# An antibody Fv against PTS sugar transporter subunit IIA

The starting design is an antibody Fv that sits against a largely helical face of PTS sugar transporter subunit IIA, from the Terrabacteria group. Every structure and outcome here is computed, not measured.

Target: MNEILTKDSIILNANITSKDECFNFLVKKAIDLNIATDHDELYKSFWIREKEMSTGFTDGIAIPHAKSSCILRPAIIFIKNNTGIQWESLDGKLVNIIISIIVPQNSENDLHLRLLSKLAKKLMDENFRAQISFSNSVNDIYQELSIVLINT

Starting design: VH: EVQLVESGGGLVQPGRSLRLSCTASGFLFKDADIDWVRQAPGKGLEWVAEIKQEDGELHTEYAESVKGRFTISRDDSKSIVYLQMNSLRTEDTALYYCTRFTFSIGPGYPIGGEDVWGKGTTVTVSS VL: DIQMTQSPSSVSASVGDRVTITCRASQSISSYLNWYQQKPGKAPKLLIYKASLLQSGVPSRFSGSGSGTDFTLTISSLQPEDFASYFCQQFKSGTKTFGGGTKVEME

This is the structural model for those sequences.
């Protein structure tokens, strides 16, 4: 029923080599899952946000996010990459976990800000970070991320 | 406009009780973390309590100095947070601020901060 | 509770001076530290979050640094509107303790 997160949007064992390649991967996935309609517009939206300040977080995690009229519904796309990507993260570490949040331009109640806030609170929890970092199970990652979405 | 308005302060004797209210407007209240922060006359800020919703459950935290005497609660239908203060002591005398603690992953990544403050309501505990 | 020790408690300074305020945590708080400015008779205002990141609208003369237990707020060239009290706050744990404050006043 809730379409913000599906198991199809959880990708393990990816082999992405750069932040730019990651944005292209996210855009293609969003289009393939019928979440977005315009490659160039969504790709541009990711870069506009990234250029304000890096979306690299800490502990190997990045949270690229975008709000655009080409996005049809809110979505989270999770990527676990096999190697580290340069993302200019706050702690200087390479990124291998990407949690992307994309929302339609006209989302009610600033949905992307609410989702980002809930995710930020969970990312302060070392047990949550360990679970998403070490798990090789789509089902386990789905369950952990679904907790972020409670009451959304 | 985002606002927090405190009320219910006053003069009370030691050992008595008082209930403060904080009325919120201009934002989605049910997802917000709401804190009480107090400031004794001529002194610094002291965090008192927080009520937040996390993982579908309501969580509260208290400063050690007030634990067991103060209770924070909320009424989402009215957008009000309450601070019930029992067994008041003279050292509880302060201006009591209601605040919103906001988590964000925006430019620069503060994970959180007290970004909205009311004007405060004064509590004086004196015989 | 994580105790926050802030120093100095007050400083007298002139416009144009460089002012440095320190805050020390009783245990590591990583970079989960905020700075607030409070002018007389007003509610505090968030100035710097996560040790070093400026809140929107805050002048670049303010800067924060530090990680772990030791943190610094610097005002590179004090302006008349900067005479105020400054407070650090940790938010690593569920309790969000403040430092004792530093009053910056005109000499």
């Amino acid at each position: 029923m809730n379409e913000i997160l599906t198991k199809d949007s959880i990708i393990l064992n990816a082999n992405i080599t750069s932040k730019d390649e990651c944005f292209n991967f996210l855009v293609k996935k969003a289009i393939d899952l019928n979440i977005a309609t315009d490659h160039d517009e969504l790709y541009k939206s990711f870069w506009i946000r990234e250029k304000e300040m890096s979306t690299g977080f800490t502990d190997g995690i990045a949270i690229p996010h975008a709000k655009s009229s080409c996005i049809l519904r809110p979505a989270i796309i999770f990527i676990k990459n096999n190697t580290g990507i340069q993302w200019e993260s706050l702690d200087g570490k390479l990124v291998n976990i990407i949690i992307s949040i994309i929302v339609p331009q006209n989302s009610e109640n600033d949905l992307h800000l609410r989702l980002l806030s809930k995710l930020a609170k969970k990312l302060m929890d070392e047990n949550f970070r360990a679970q998403i970092s070490f798990s090789n199970s789509v089902n386990d990652i789905y369950q952990e991320l679904s907790i972020v979405l409670i009451n959304t | 406009e985002v606002q927090l308005v405190e009320s219910g302060g006053g003069l009370v004797q030691p050992g008595r009780s008082l209930r403060l209210s904080c009325t919120a407007s201009g934002f989605l209240f049910k997802d917000a973390d709401i804190d009480w922060v107090r400031q004794a006359p001529g002194k610094g800020l002291e965090w008192v309590a927080e009520i937040k919703q996390e993982d579908g459950e309501l969580h509260t935290e208290y400063a050690e100095s007030v634990k067991g005497r103060f209770t924070i609660s909320r009424d989402d239908s009215k957008s009000i947070v309450y601070l019930q203060m029992n067994s008041l002591r003279t050292e509880d005398t302060a201006l009591y601020y209601c605040t919103r603690f906001t988590f964000s992953i925006g430019p620069g990544y503060p994970i959180g901060g007290e970004d909205v403050w009311g004007k405060g309501t004064t509590v004086t505990v004196s015989s | 509770d994580i105790q926050m020790t802030q120093s100095p408690s007050s400083v007298s300074a002139s416009v144009g001076d460089r002012v440095t305020i320190t805050c020390r945590a009783s245990q590591s708080i990583s970079s989960y530290l905020n700075w607030y400015q409070q002018k007389p008779g007003k509610a505090p205002k968030l100035l710097i979050y996560k040790a070093s990141l400026l809140q929107s609208g805050v002048p670049s003369r303010f800067s924060g640094s530090g990680s772990g237990t030791d943190f610094t707020l610097t005002i590179s060239s004090l302006q008349p509107e900067d005479f105020a009290s400054y407070f650090c706050q940790q938010f690593k744990s569920g309790t969000k303790t403040f430092g004792g404050g530093t009053k910056v006043e005109m000499e």

Numbering runs sequentially along each chain. Binder residues are marked VH or VL, and unmarked residues belong to the target.

Three aspartates form salt bridges with the target: VH D31 with R114, VH D33 with K121, and VH D55 with K122. Nearby, VH L28 rests on R114, and VH Q53 makes a backbone hydrogen bond with K121. CDR-H3 supplies mostly nonpolar contacts through VH F103, VH I105, VH P107 and VH I111, while VL Y32 and VL F91 lean on M124.

## Around K121, K122 and M124

Trial 1. Is VH D33Q with VH G56N predicted to favour binding or disfavour it?

Result: The pair disfavours predicted binding, so the starting design remains the current lead. VH D33 pairs with K121, while VH G56 only grazes I150 and N151. The variant cannot be placed reliably. Losing the charge is a plausible cause, but the two edits cannot be separated.

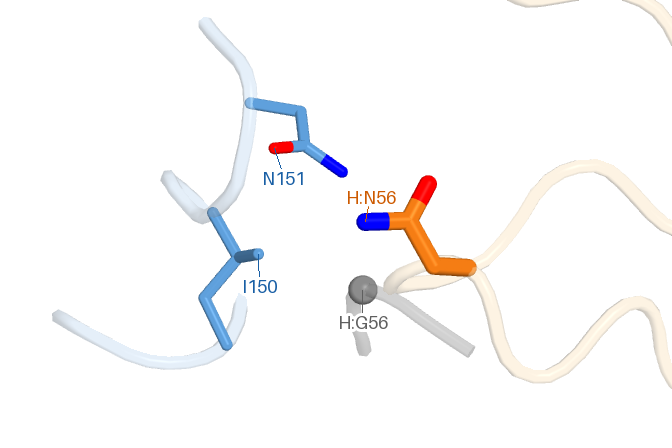
VH G56N near target I150 and N151, overlaid on the earlier pose, with the old residue gray, the new one orange and the target's residues blue. The close-ups each come from a single predicted structure, whose polar contacts are dashed; the description keeps to bonds found in a majority of the models.

Trial 2. Does VL Y32K improve predicted affinity?

Result: Yes, predicted affinity improves, and this becomes the current lead. The lysine keeps the tyrosine's contact with M124 and adds a hydrogen bond to its backbone. VL K50 also settles against M124. These gains may outweigh a new close approach of like charges, VH K30 and R114.

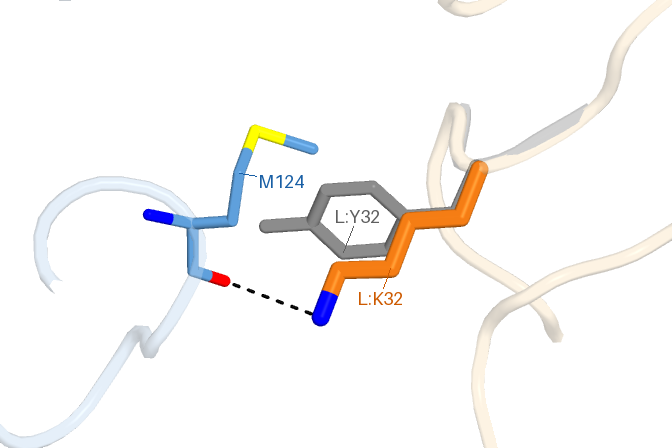
VL Y32K beside target M124, with the old binder overlaid on the new pose.

Trial 3. What does VH Q53S do to the modelled strength of the complex?

Result: It greatly weakens the modelled complex and is dropped. The CDR-H2 glutamine makes a backbone hydrogen bond with K121, whereas the serine variant has no dependable pose. The longer side chain may help hold that local geometry together.

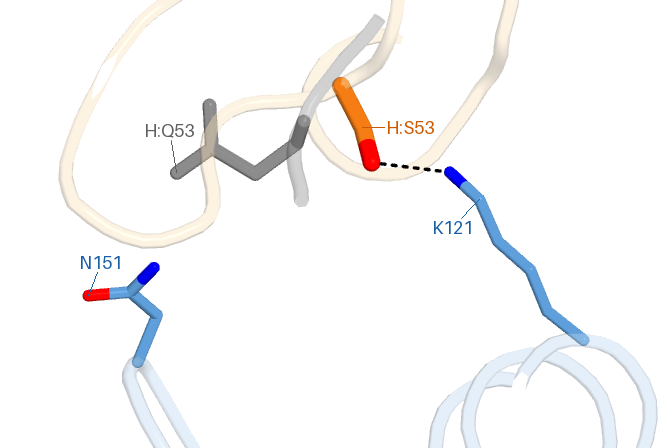
VH Q53S with target K121 and N151.

Trial 4. Which label fits VH F103E: beneficial, detrimental or neutral?

Result: Strongly detrimental to predicted binding, so the phenylalanine stays. It lies across A120, K121 and M124 and makes a backbone hydrogen bond with S117. With glutamate, the binder's placement is uncertain. Despite the nearby lysine, this spot probably suits a broad nonpolar ring better than a charge that is costly to bury.

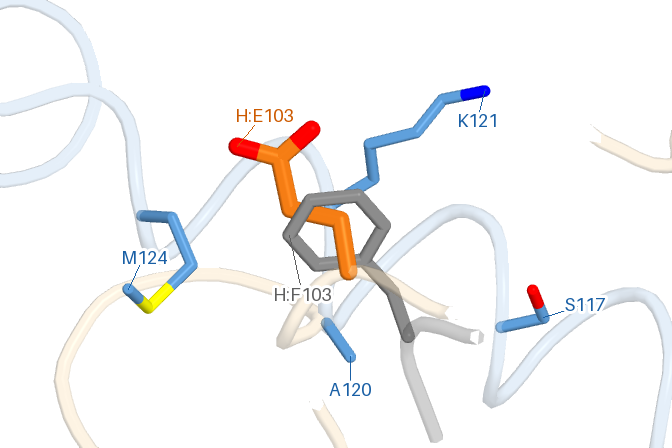
VH F103E overlaid on the earlier pose, among target S117, A120, K121 and M124.

Trial 5. Should VH D55V be avoided?

Result: Yes, predicted binding drops sharply, and the edit is discarded. In the current lead, this CDR-H2 aspartate bridges to K122 and touches I147. The valine variant yields no trustworthy pose. Valine cannot form a salt bridge, which suggests that the charge matters here.

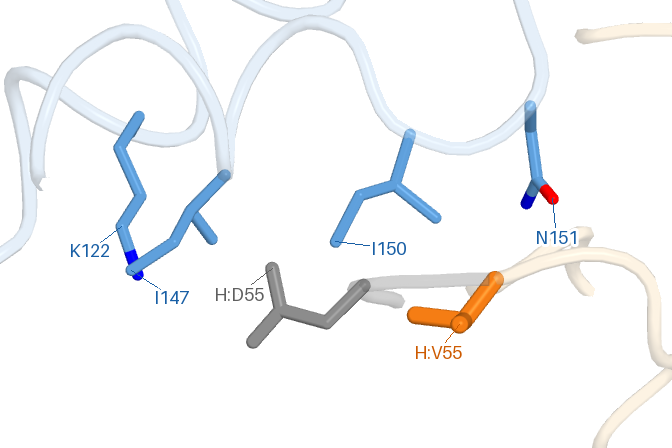
VH D55V with target K122, I147, I150 and N151.

## CDR-H1 at R114, and CDR-H3 at F57

Trial 6. Does VH D31Q with VH I111F leave predicted binding intact?

Result: No, predicted binding is badly impaired, and neither edit is kept. Beforehand, VH D31 pairs with R114 and VH I111 nestles against F57 and M124. Afterwards, the arrangement is too uncertain to read. The lost charge, crowding by the larger ring, or both could be responsible.

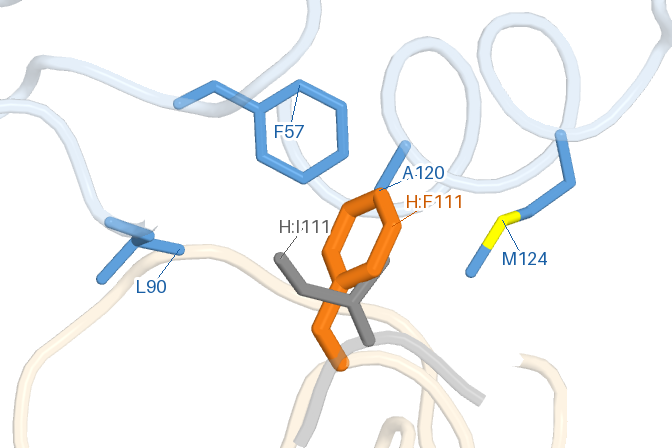
VH I111F with target F57, L90, A120 and M124.

Trial 7. Is VH L28Y expected to favour binding or disfavour it?

Result: It favours binding in the prediction and joins the current lead. The tyrosine keeps leucine's contact with R114 and also reaches N109. VH D31 gains a salt bridge to K118, and VH K30 no longer crowds R114. Aromatic rings often sit well against arginine, though the better arrangement of charges may matter as much.

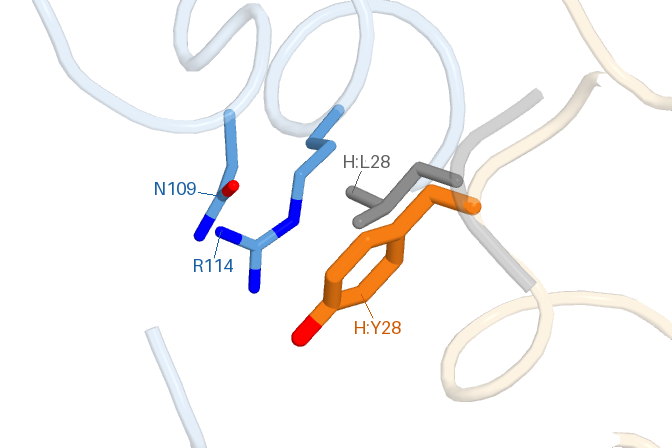
VH L28Y with target N109 and R114.

## The light chain around M124 and D59

Trial 8. Does VH G112A with VL K32Y improve computed affinity?

Result: Yes, computed affinity improves, and both edits carry forward. VH A112 brushes M124, where glycine had no lasting contact. The restored VL Y32 keeps the lysine's packing and backbone hydrogen bond with M124, touches E126 and hydrogen-bonds to R129. VL K50 gains a hydrogen bond to T58, while VH P107 leaves E52 and VL F91 leaves M124.

Since lysine beat tyrosine in trial 2, the preference at VL 32 seems to depend on its surroundings. Neither edit can take the credit alone.

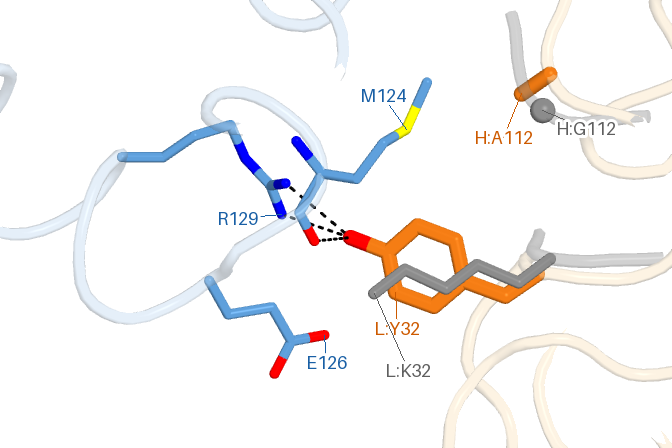
VL K32Y and VH G112A with target M124, E126 and R129.

Trial 9. What does VL K50Y do to the predicted strength of the complex?

Result: Predicted strength falls steeply, so the lysine stays. This CDR-L2 residue bridges to D59, hydrogen-bonds to T58 and touches M124. Tyrosine instead rests on F57 and L90. VL Y32 swaps its hydrogen bonds with M124 and R129 for one with T58, and VH D31 loses K118. New CDR-H3 contacts with E52 and M53 apparently cannot compensate.

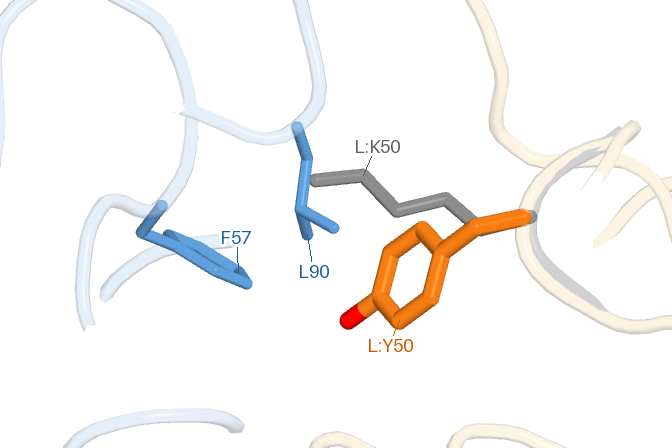
VL K50Y with target F57 and L90, the old binder overlaid on the new pose.

## CDR-H3 and neighbouring CDR-L2

Trial 10. Is VH T102Y with VH E114I beneficial, detrimental or neutral?

Result: Beneficial for predicted binding, and the pair enters the current lead. VH Y102 lies against S117, where threonine made no consistent contact. VH P107 picks up L113, and VH Y109 picks up M53. The wider packing may explain the gain. VH 114 has no steady hold on the target before or after, but could contribute indirectly.

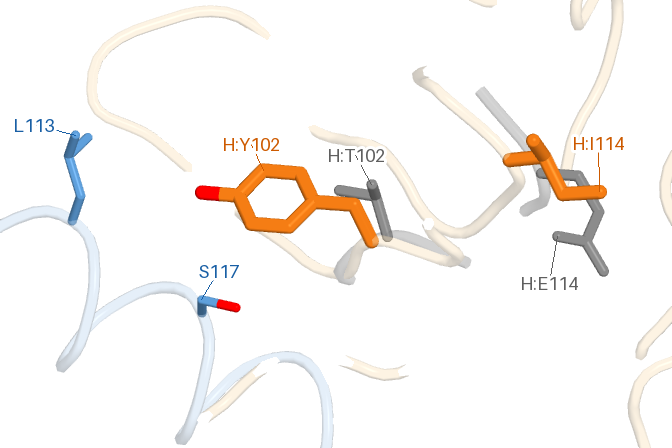
VH T102Y and VH E114I with target L113 and S117.

Trial 11. Should VH S104G with VH Y109S be avoided?

Result: Not necessarily; predicted binding is about the same, and the current lead stands. VH 104 only skims S117 and A120 with either residue. Shrinking VH Y109 gives up its contact with M53, while VH P110 also leaves M53 and VH P107 leaves L113. These contacts look dispensable, unless the edits offset each other.

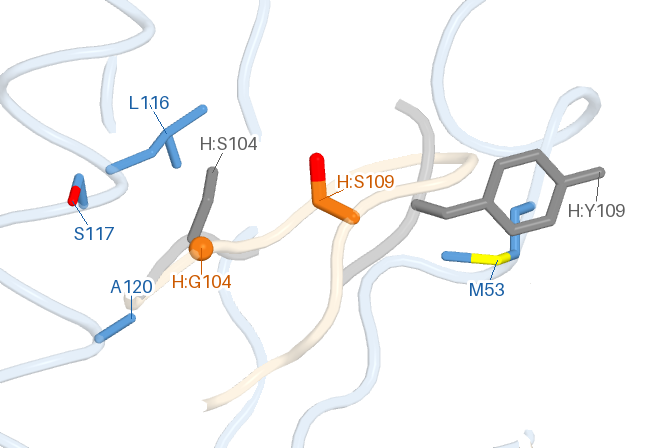
VH S104G and VH Y109S with target M53, L116, S117 and A120.

Trial 12. Does VL K50Q leave modelled binding intact?

Result: No, it impairs modelled binding and is set aside. Lysine pairs with D59 and touches M124, but glutamine finds no stable partner. VL L53 also loses L90, and the proline contacts lost in trial 11 disappear again. A polar side chain without the positive charge seems insufficient.

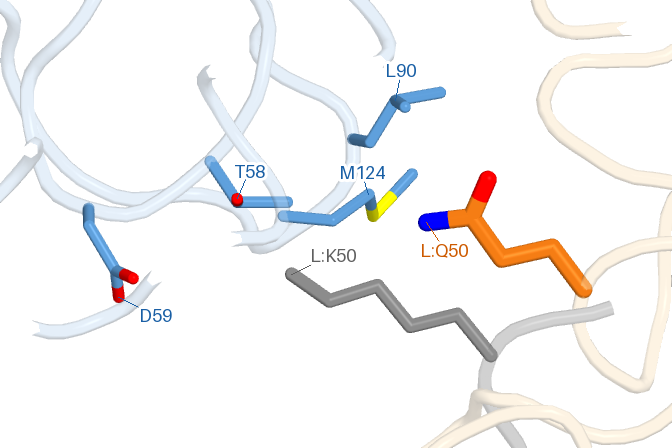
VL K50Q with target T58, D59, L90 and M124.

Trial 13. Does VH S104V with VL K50I favour or disfavour predicted binding?

Result: The pair strongly disfavours predicted binding and is not kept. VH V104 presses on L113 and S117, replacing serine's glancing contacts, while VL I50 trades D59 and M124 for L90. The whole pose shifts: VH E54 gains a salt bridge to K122, but VH Q53 loses its bond with K121 and VH Y102 leaves S117. Losing VL K50 fits trials 9 and 12, although the valine may share the blame.

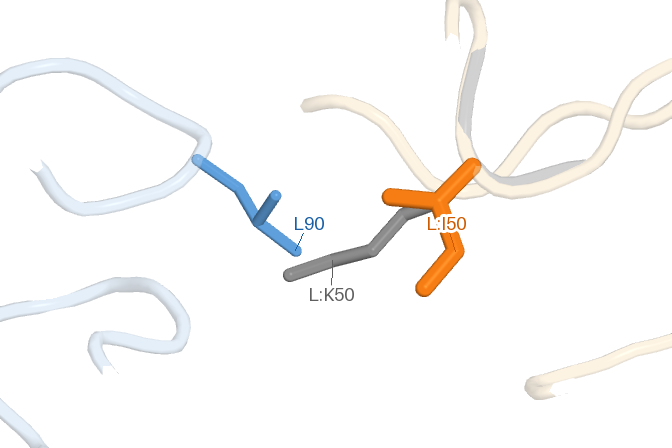
VL K50I beside target L90, with the old binder overlaid on the new pose.

Trial 14. Does VH F103E with VH Y109W improve expected affinity?

Result: No, expected affinity drops sharply, and the current lead is unchanged. VH F103 covers A120, K121 and M124, and VH Y109 touches M53, but the variant has no convincing pose. VH F103E alone caused a large drop in trial 4, making it the likely cause. The tryptophan's effect is unknown.

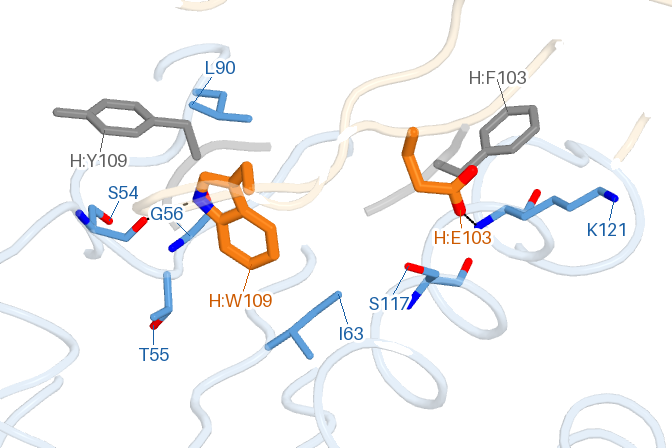
VH Y109W and VH F103E with target residues including I63, L90, S117 and K121.

## The whole interface

The best design comes from trial 10. It ranks far above the start and has a confidently predicted interface. It carries VH L28Y, VH T102Y, VH G112A and VH E114I, with VL 32 back at tyrosine.

Final design: VH: EVQLVESGGGLVQPGRSLRLSCTASGFYFKDADIDWVRQAPGKGLEWVAEIKQEDGELHTEYAESVKGRFTISRDDSKSIVYLQMNSLRTEDTALYYCTRFYFSIGPGYPIAGIDVWGKGTTVTVSS VL: DIQMTQSPSSVSASVGDRVTITCRASQSISSYLNWYQQKPGKAPKLLIYKASLLQSGVPSRFSGSGSGTDFTLTISSLQPEDFASYFCQQFKSGTKTFGGGTKVEME

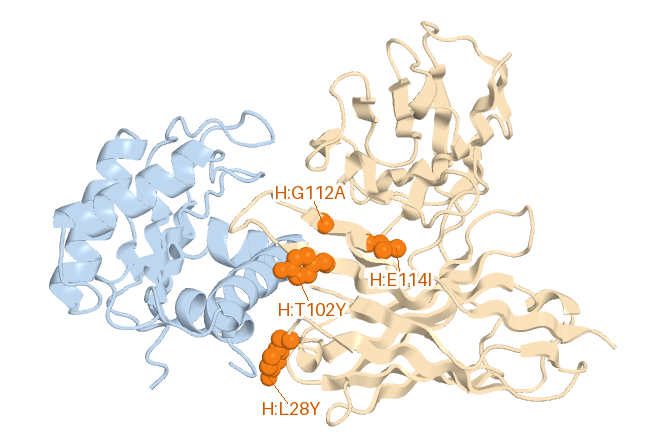
The final complex, with the target pale blue, the binder pale orange and side chains that differ from the start as orange spheres.

The predictions favour a nonpolar centre flanked by matched charges. Single edits give the clearest support for an aromatic ring at VH F103, an acid at VH D55 facing K122, glutamine at VH Q53 beside K121, and a positive charge at VL K50 facing D59. VH D31 and VH D33 also look worth keeping against R114, K118 and K121, though each was changed only alongside another edit.

Around that centre, the predictions prefer tyrosine to leucine at VH 28, against R114. They also favour VH Y102 together with VH I114, and VL Y32 together with VH A112. VH 104 and VH 109 appear to tolerate being shrunk together.

The edits to avoid, by these predictions, are those that put an acid at VH 103, shorten VH Q53 to serine, or trade the salt bridges of VH D55 and VL K50 for uncharged side chains.